# Refining an antibody Fv against a Mesorhizobium response regulator domain

The target is a response regulatory domain-containing protein from Mesorhizobium, possibly just one domain of the full protein. The site spans several helix ends and adjoining loops, where glycines and prolines lie among exposed backbone groups.

Target sequence: MPHLLDGLRILVLEDEFLIAMDVEQLCRDHGAGEVVVARDLAEIDGGKVATQFDAAIVDLMLGGTSTLEFAAGLRETGVPFVFASGYSDADEIKASFPGVRLVTKPYSGEDLVEAVAMAYGRGSPG

Starting Fv: VH: QVQLVQSGAEVKKPGASVKVSCKAFGYDFLYYQIHWVRQAPGQGLEWVGWIHPRNGRTNYAQKFQGRVTMTRDTSISTAYMELSRLRSDDTAVYYCARIDPNYDQDLIWGQGTMVTVSS VL: DIQMTQSPSSVSASVGDRVTIACRASESIDDFLNWYQQRPGKAPQLLIYAADYLASGVPSRFSGSGSGTDFTLTINSLQPEDFATYYCQQDYYPPYTFGGGTKLEIK

The two are predicted to dock like this:
Amino acid sequence: MPHLLDGLRILVLEDEFLIAMDVEQLCRDHGAGEVVVARDLAEIDGGKVATQFDAAIVDLMLGGTSTLEFAAGLRETGVPFVFASGYSDADEIKASFPGVRLVTKPYSGEDLVEAVAMAYGRGSPG
Amino acid sequence: QVQLVQSGAEVKKPGASVKVSCKAFGYDFLYYQIHWVRQAPGQGLEWVGWIHPRNGRTNYAQKFQGRVTMTRDTSISTAYMELSRLRSDDTAVYYCARIDPNYDQDLIWGQGTMVTVSS
Amino acid sequence: DIQMTQSPSSVSASVGDRVTIACRASESIDDFLNWYQQRPGKAPQLLIYAADYLASGVPSRFSGSGSGTDFTLTINSLQPEDFATYYCQQDYYPPYTFGGGTKLEIK
Repeated sequence: MPHLLDGLRILVLEDEFLIAMDVEQLCRDHGAGEVVVARDLAEIDGGKVATQFDAAIVDLMLGGTSTLEFAAGLRETGVPFVFASGYSDADEIKASFPGVRLVTKPYSGEDLVEAVAMAYGRGSPG
Repeated sequence: QVQLVQSGAEVKKPGASVKVSCKAFGYDFLYYQIHWVRQAPGQGLEWVGWIHPRNGRTNYAQKFQGRVTMTRDTSISTAYMELSRLRSDDTAVYYCARIDPNYDQDLIWGQGTMVTVSS
Repeated sequence: DIQMTQSPSSVSASVGDRVTIACRASESIDDFLNWYQQRPGKAPQLLIYAADYLASGVPSRFSGSGSGTDFTLTINSLQPEDFATYYCQQDYYPPYTFGGGTKLEIK
């Protein structure tokens, strides 16, 4: 399990400060080469995500703004991503993004890391 | 039109290596993984591995680890799969495929490359 | 590795029939299950992804169901062009293994 994210460049969209810090540290603890946290969609040049990041972790709502359009942009440019969101959001996410992984809050750090690794195409630890 | 065009058929002896090419047309080669899948005559499909063209990262099925090398040349939008120490059970059609992990873009297959390994 | 087991290995059917094909994963793959159709001499074509979503351009007579370990492909009102081999594949985590295939033959 250690180093499942080894060398990956991860974008994290999360507006809750403590959650964002925990996710950033979790990714780094599992080998991520770079982690960038954005708390607002205005912080990100959507046209450059595919060149700057290997994968993304996306909350459905970011500061009261839906990330669905942003996630559609990730989908259109082939950026692997996972949703990390509340259980009540699961039906909407599945309907809008079939085949994209959802990690429901509250989640274990291992569940989130595994989901990101699988979205990128790395194996699950046995 | 979006397509993948593979190199022609190969006949090899046991112990040799083969390198199959897969050239992409009609889309941004850097955005999507190229997967390699093979099919022995009369048999099912077997996943070999993937390469991400932007950064060259790879993932190989354990069965092929140590014998397969996947590379790409981004200047000509071409992916390659090299399989070494060939044996008769490596005889198969080898396909490349563009796969969108998010299922937004259609899955596109190359036409296949027959590799025959015989003494 | 996740083992994918398909049954039956072959089926004979007539135009207009309803056909079902089963696929079982050796461990839970959630809904990360694809179905492919392969006509003789051609590359495979994606029919269904995420267990039950039809790929672009696939006729509605095809449907998928299941989650976890047990999955089914159903073809309603079989047409002449549907005589082919069908494969399931998990894309939950690599290696992205395929089932052994089901050959659908004209009766």

All structures and outcomes here are computed predictions, not laboratory measurements. Residues are numbered sequentially along each chain, without an antibody numbering scheme. Each trial mutates the running best, initially the starting Fv.

## Trial 1: heavy-chain W50→R

Heavy-chain W50, in CDR-H2, lies against target Y120 and G121 and hydrogen-bonds to the G121 backbone. With W50→R in place, the binder is predicted to bind far worse.

The variant has no reliable placement on the target. Arginine can donate hydrogen bonds, but it probably cannot replace the broad ring, and it brings positive charge near target R122. Tryptophan stays.

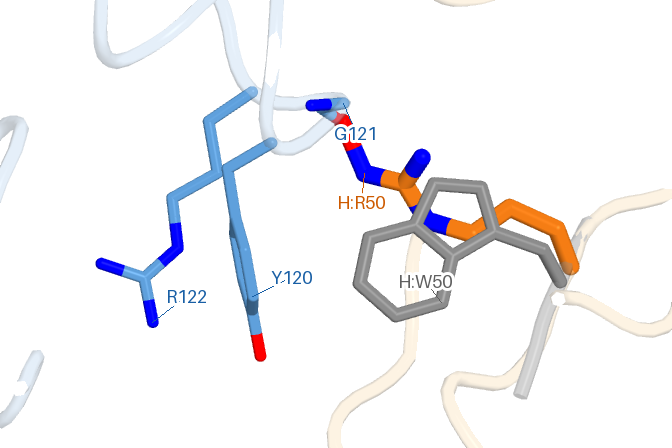
Heavy-chain W50→R, with the old side chain in gray, the new one in orange, and target Y120, G121 and R122 in blue. Throughout, dashed lines are the polar contacts of just the one model drawn; the discussion ignores those that don't recur across predictions.

## Trial 2: light-chain Y53→H

Light-chain Y53, in CDR-L2, rests on target P98. The binder with Y53→H is expected to roughly match the running best.

Histidine keeps the proline contact, while light-chain Y93 gains one with target G123. Aromatic rings often stack against proline, and either ring seems adequate here. The mutation is not carried forward.

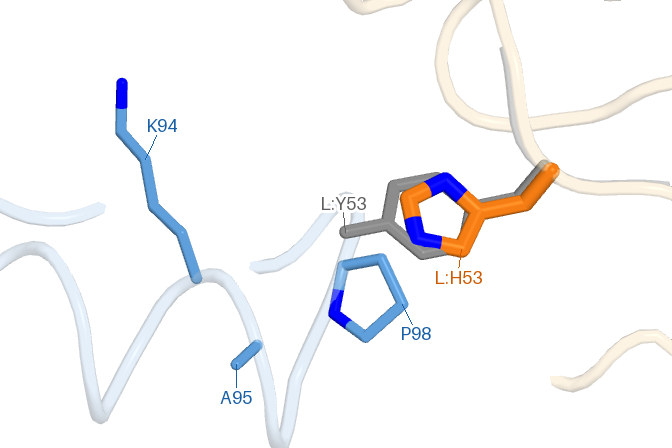
Light-chain Y53→H beside target K94, A95 and P98.

## Trial 3: heavy-chain W50→A

W50→A removes the heavy-chain ring that covers target Y120 and G121, along with its hydrogen bond. The mutation is a predicted loss for binding.

Alanine makes no lasting target contact. Heavy-chain H52 now engages target Y120, but light-chain Y92 and P94 lose target M118 and G123, respectively. Together with the arginine result, this suggests that the position needs tryptophan's large, flat surface, so W50 is retained.

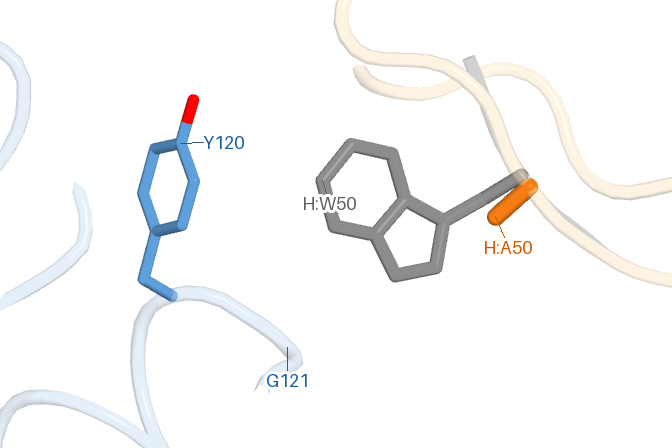
Heavy-chain W50→A beside target Y120 and G121.

## Trial 4: light-chain D91→N

Light-chain D91, in CDR-L3, hydrogen-bonds through its own backbone to target R101. D91→N leaves the modelled hold on the target far looser than that of the running best.

No dependable bound arrangement emerges. The contact does not explain this, since asparagine has the same backbone. The negative charge may support the loop or complement nearby target arginines. Aspartate stays.

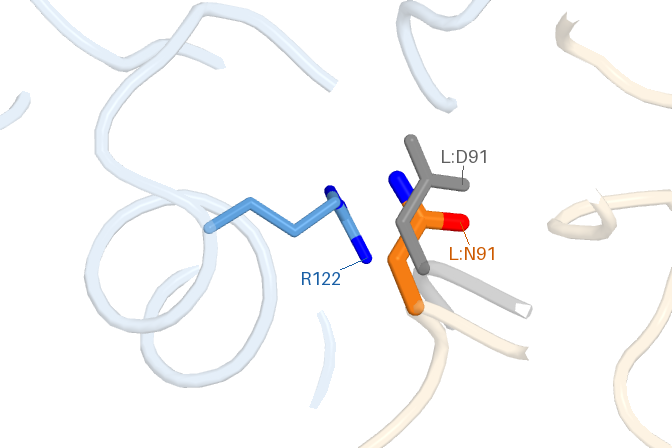
Light-chain D91→N shown with target R122.

## Trial 5: light-chain Y96→E

Light-chain Y96, also in CDR-L3, only grazes target M118 and G121. When the binder is modified by Y96→E, its computed affinity falls steeply.

The variant cannot be placed with confidence. Tyrosine may shape the binding surface more than its slight target contact suggests, and a carboxylate would be costly to bury there. The mutation is discarded.

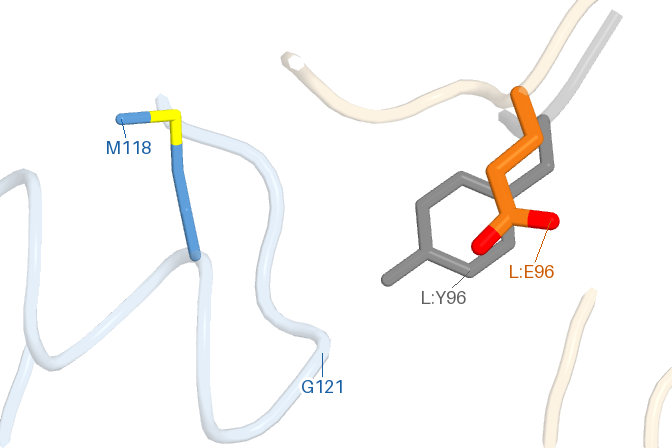
Light-chain Y96→E beside target M118 and G121.

## Trial 6: light-chain Y96→L

Y96→L gives the same light-chain position, at the fringe of target M118 and G121, a smaller hydrophobic side chain. In this variant, interaction with the target is predicted to be disfavoured.

Leucine has no persistent contact with the target. The loss is milder than with glutamate, which suggests that hydrophobicity helps but does not replace the ring's size and shape. Tyrosine is kept.

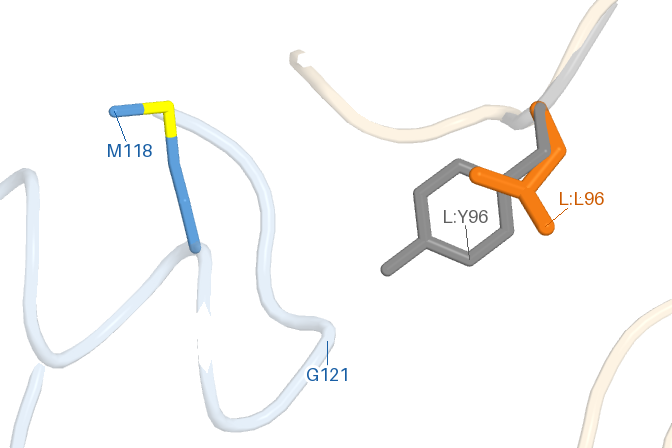
Light-chain Y96→L beside target M118 and G121.

## Trial 7: light-chain P94→N

Light-chain P94, in CDR-L3, fits against target G121, R122 and G123. With P94→N in place, the binder is expected to bind worse.

Asparagine touches target R122 and hydrogen-bonds to the G121 backbone, but the G123 contact disappears and heavy-chain N59 loses its own bond to G121. Trading one hydrogen bond for another probably does not repay the loss of proline's fit and rigidity. Proline stays.

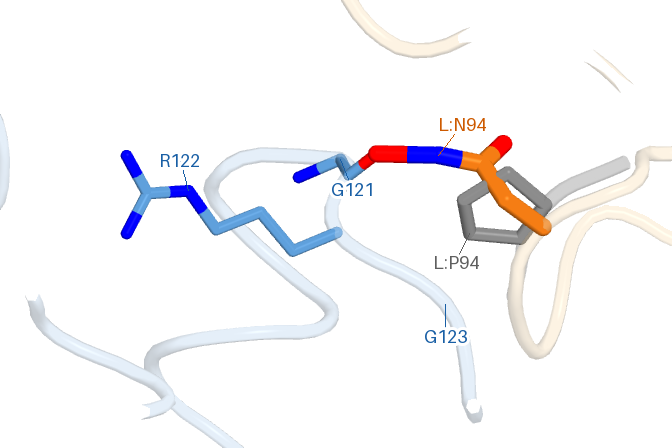
Light-chain P94→N beside target G121, R122 and G123.

## Trial 8: heavy-chain Y31→W

Heavy-chain Y31, in CDR-H1, sits against target A50 and T77. The binder with Y31→W is predicted to underperform the running best.

Tryptophan keeps both contacts, but CDR-H2 changes. Heavy-chain H52 gains target Y120, heavy-chain N55 loses its hydrogen bond to target D54, and heavy-chain R54 leaves target T51 and approaches the like-charged target R9. The larger ring may shift the neighbouring loop unfavourably, and it is not adopted.

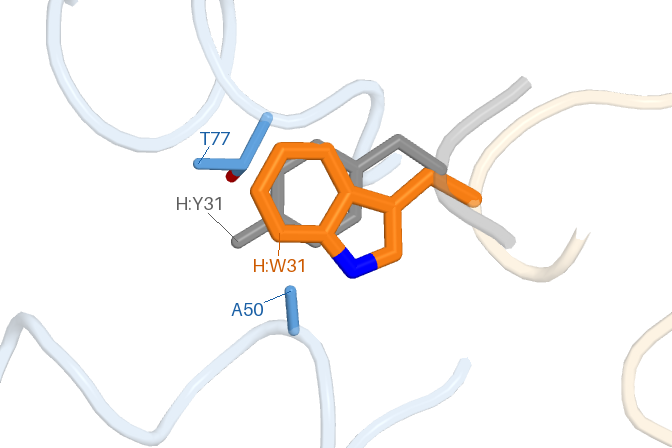
Heavy-chain Y31→W beside target A50 and T77.

## Trial 9: light-chain Y93→R

Light-chain Y93, in CDR-L3, contacts target M118 and S124. Y93→R is a predicted gain for binding, and the variant becomes the running best.

Arginine keeps only the M118 contact. Elsewhere, light-chain Y53 gains a hydrogen bond to the target K94 backbone, and heavy-chain R57 stops resting on target Y120. These changes do not clearly explain the gain. A flexible, polar side chain may suit this spot better than a ring.

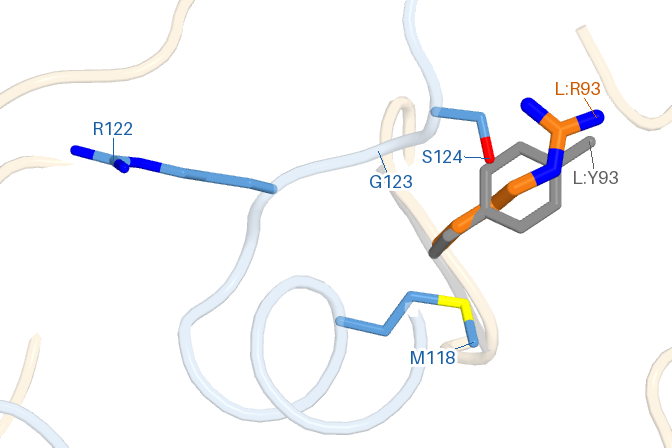
Light-chain Y93→R beside target M118, R122, G123 and S124.

## Trial 10: heavy-chain Q33→I

Heavy-chain Q33, in CDR-H1, hydrogen-bonds to the backbone of target Y120. Q33→I leaves the predicted hold on the target much looser.

The variant settles into no trustworthy binding position. Isoleucine's side chain cannot form the bond, so it probably leaves a target backbone group unpaired, and its branching may crowd its neighbours. Glutamine is retained.

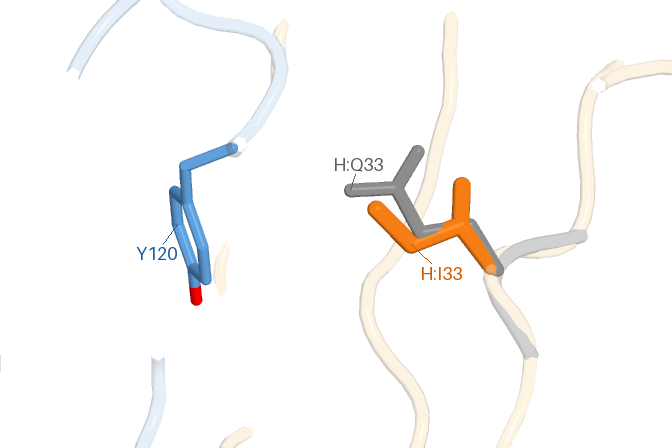
Heavy-chain Q33→I near target Y120, with the variant laid onto the earlier design's pose.

## Trial 11: heavy-chain D100→N

Heavy-chain D100, in CDR-H3, makes only marginal contact with target R75 and G78. With the binder modified by D100→N, its computed affinity rises. The mutation joins light-chain Y93→R in the running best.

Asparagine hydrogen-bonds to the target R75 backbone. Heavy-chain P101 gains contact with target G78, heavy-chain N102 bonds to the target F81 backbone, and heavy-chain Y103 meets target R75. Meanwhile, heavy-chain D104 loses target R75 and E76, including its salt bridge to the arginine. Unlike a carboxylate, an amide can donate a hydrogen bond to a backbone carbonyl, which may seat the loop well enough to outweigh that loss.

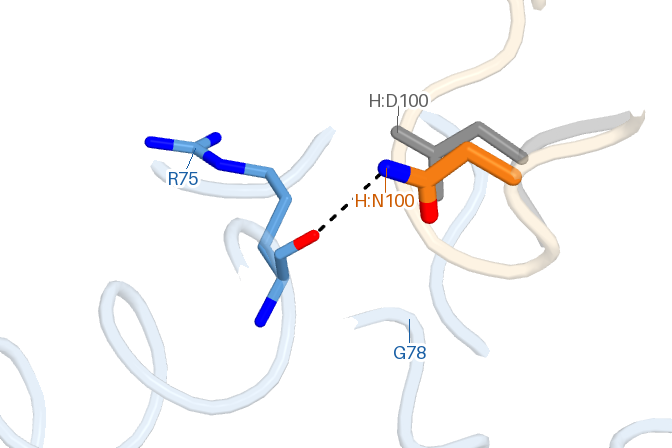
Heavy-chain D100→N beside target R75 and G78.

## Trial 12: heavy-chain N55→Y

In the running best, heavy-chain N55 of CDR-H2 only brushes target D54 and Y120. Under N55→Y, interaction with the target is expected to be disfavoured.

Tyrosine lies against target R9 and hydrogen-bonds to it. Heavy-chain R57 gains target L8, while heavy-chain R54 loses target T51, as it did in trial 8. The added bulk may displace the loop at a cost the new contacts cannot cover. Asparagine stays.

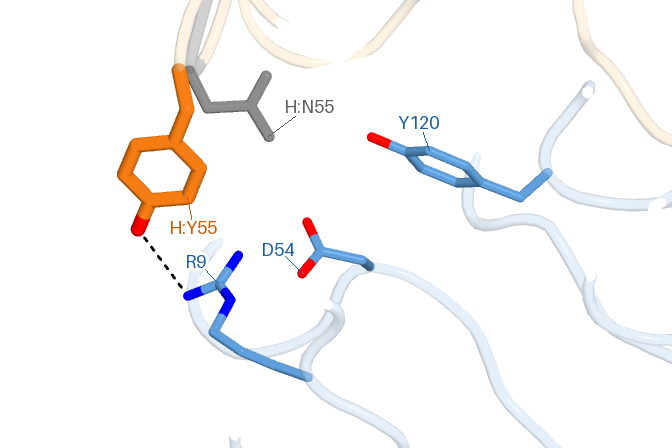
Heavy-chain N55→Y beside target R9, D54 and Y120.

## Trial 13: light-chain R93→Q

Light-chain R93 rests against target M118. With R93→Q in place, the binder is predicted to bind about as well as the running best.

Glutamine keeps that contact and adds a hydrogen bond to the target S124 backbone. Because a neutral residue serves similarly, the gain in trial 9 probably did not depend on positive charge. The running best keeps arginine.

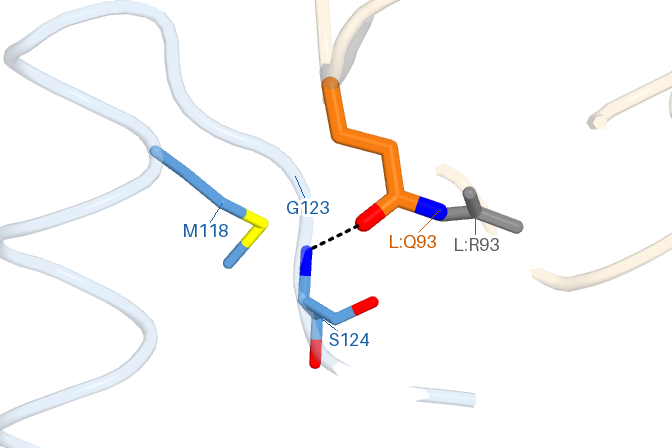
Light-chain R93→Q beside target M118, G123 and S124.

## Trial 14: heavy-chain N102→Q

Heavy-chain N102, in CDR-H3, contacts target R75 and F81 and hydrogen-bonds to the backbones of V79 and F81. The binder with N102→Q roughly matches the running best in predicted binding.

Glutamine reaches target G99 and V100, and its backbone bonds to target R75. Heavy-chain Y32 and P101 also gain bonds to that arginine, while heavy-chain N100 loses its own. Contact with target P80 passes from heavy-chain P101 to Y103. The loop appears to exchange one network for a comparable one, and asparagine is kept.

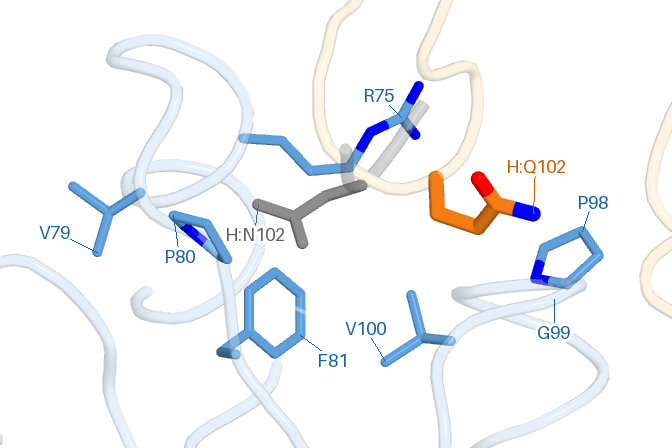
Heavy-chain N102→Q among target R75, V79, P80, F81, G99 and V100.

## The resulting design

The overall best carries light-chain Y93→R and heavy-chain D100→N. It is predicted to bind far better than the starting Fv, and its interface is modelled with confidence.

Final Fv: VH: QVQLVQSGAEVKKPGASVKVSCKAFGYDFLYYQIHWVRQAPGQGLEWVGWIHPRNGRTNYAQKFQGRVTMTRDTSISTAYMELSRLRSDDTAVYYCARINPNYDQDLIWGQGTMVTVSS VL: DIQMTQSPSSVSASVGDRVTIACRASESIDDFLNWYQQRPGKAPQLLIYAADYLASGVPSRFSGSGSGTDFTLTINSLQPEDFATYYCQQDYRPPYTFGGGTKLEIK

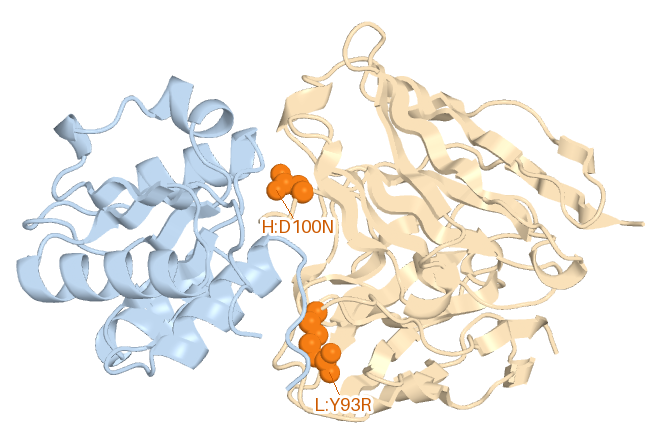
The whole final complex, with the target in pale blue, the binder in pale orange, and side chains that differ from the start as orange spheres.

## What this target wants from a binder

The predictions favour hydrogen bonds to the target's exposed backbone, supported by close-fitting rings. Around target Y120 to G123, this means tryptophan at heavy-chain 50, glutamine at heavy-chain 33 and proline at light-chain 94. Along target R75 to F81, it means neutral amides: asparagine at heavy-chain 100, and asparagine or glutamine at heavy-chain 102.

Light-chain 93 does best with a flexible, polar side chain against target M118, while light-chain 53 accepts tyrosine or histidine against target P98. The predictions also favour keeping light-chain D91 and Y96, although their side chains make little direct contact. They argue against neutralizing that aspartate, replacing that tyrosine with an acidic or smaller aliphatic residue, making heavy-chain 33 hydrophobic, or adding bulk at heavy-chain 31 and 55.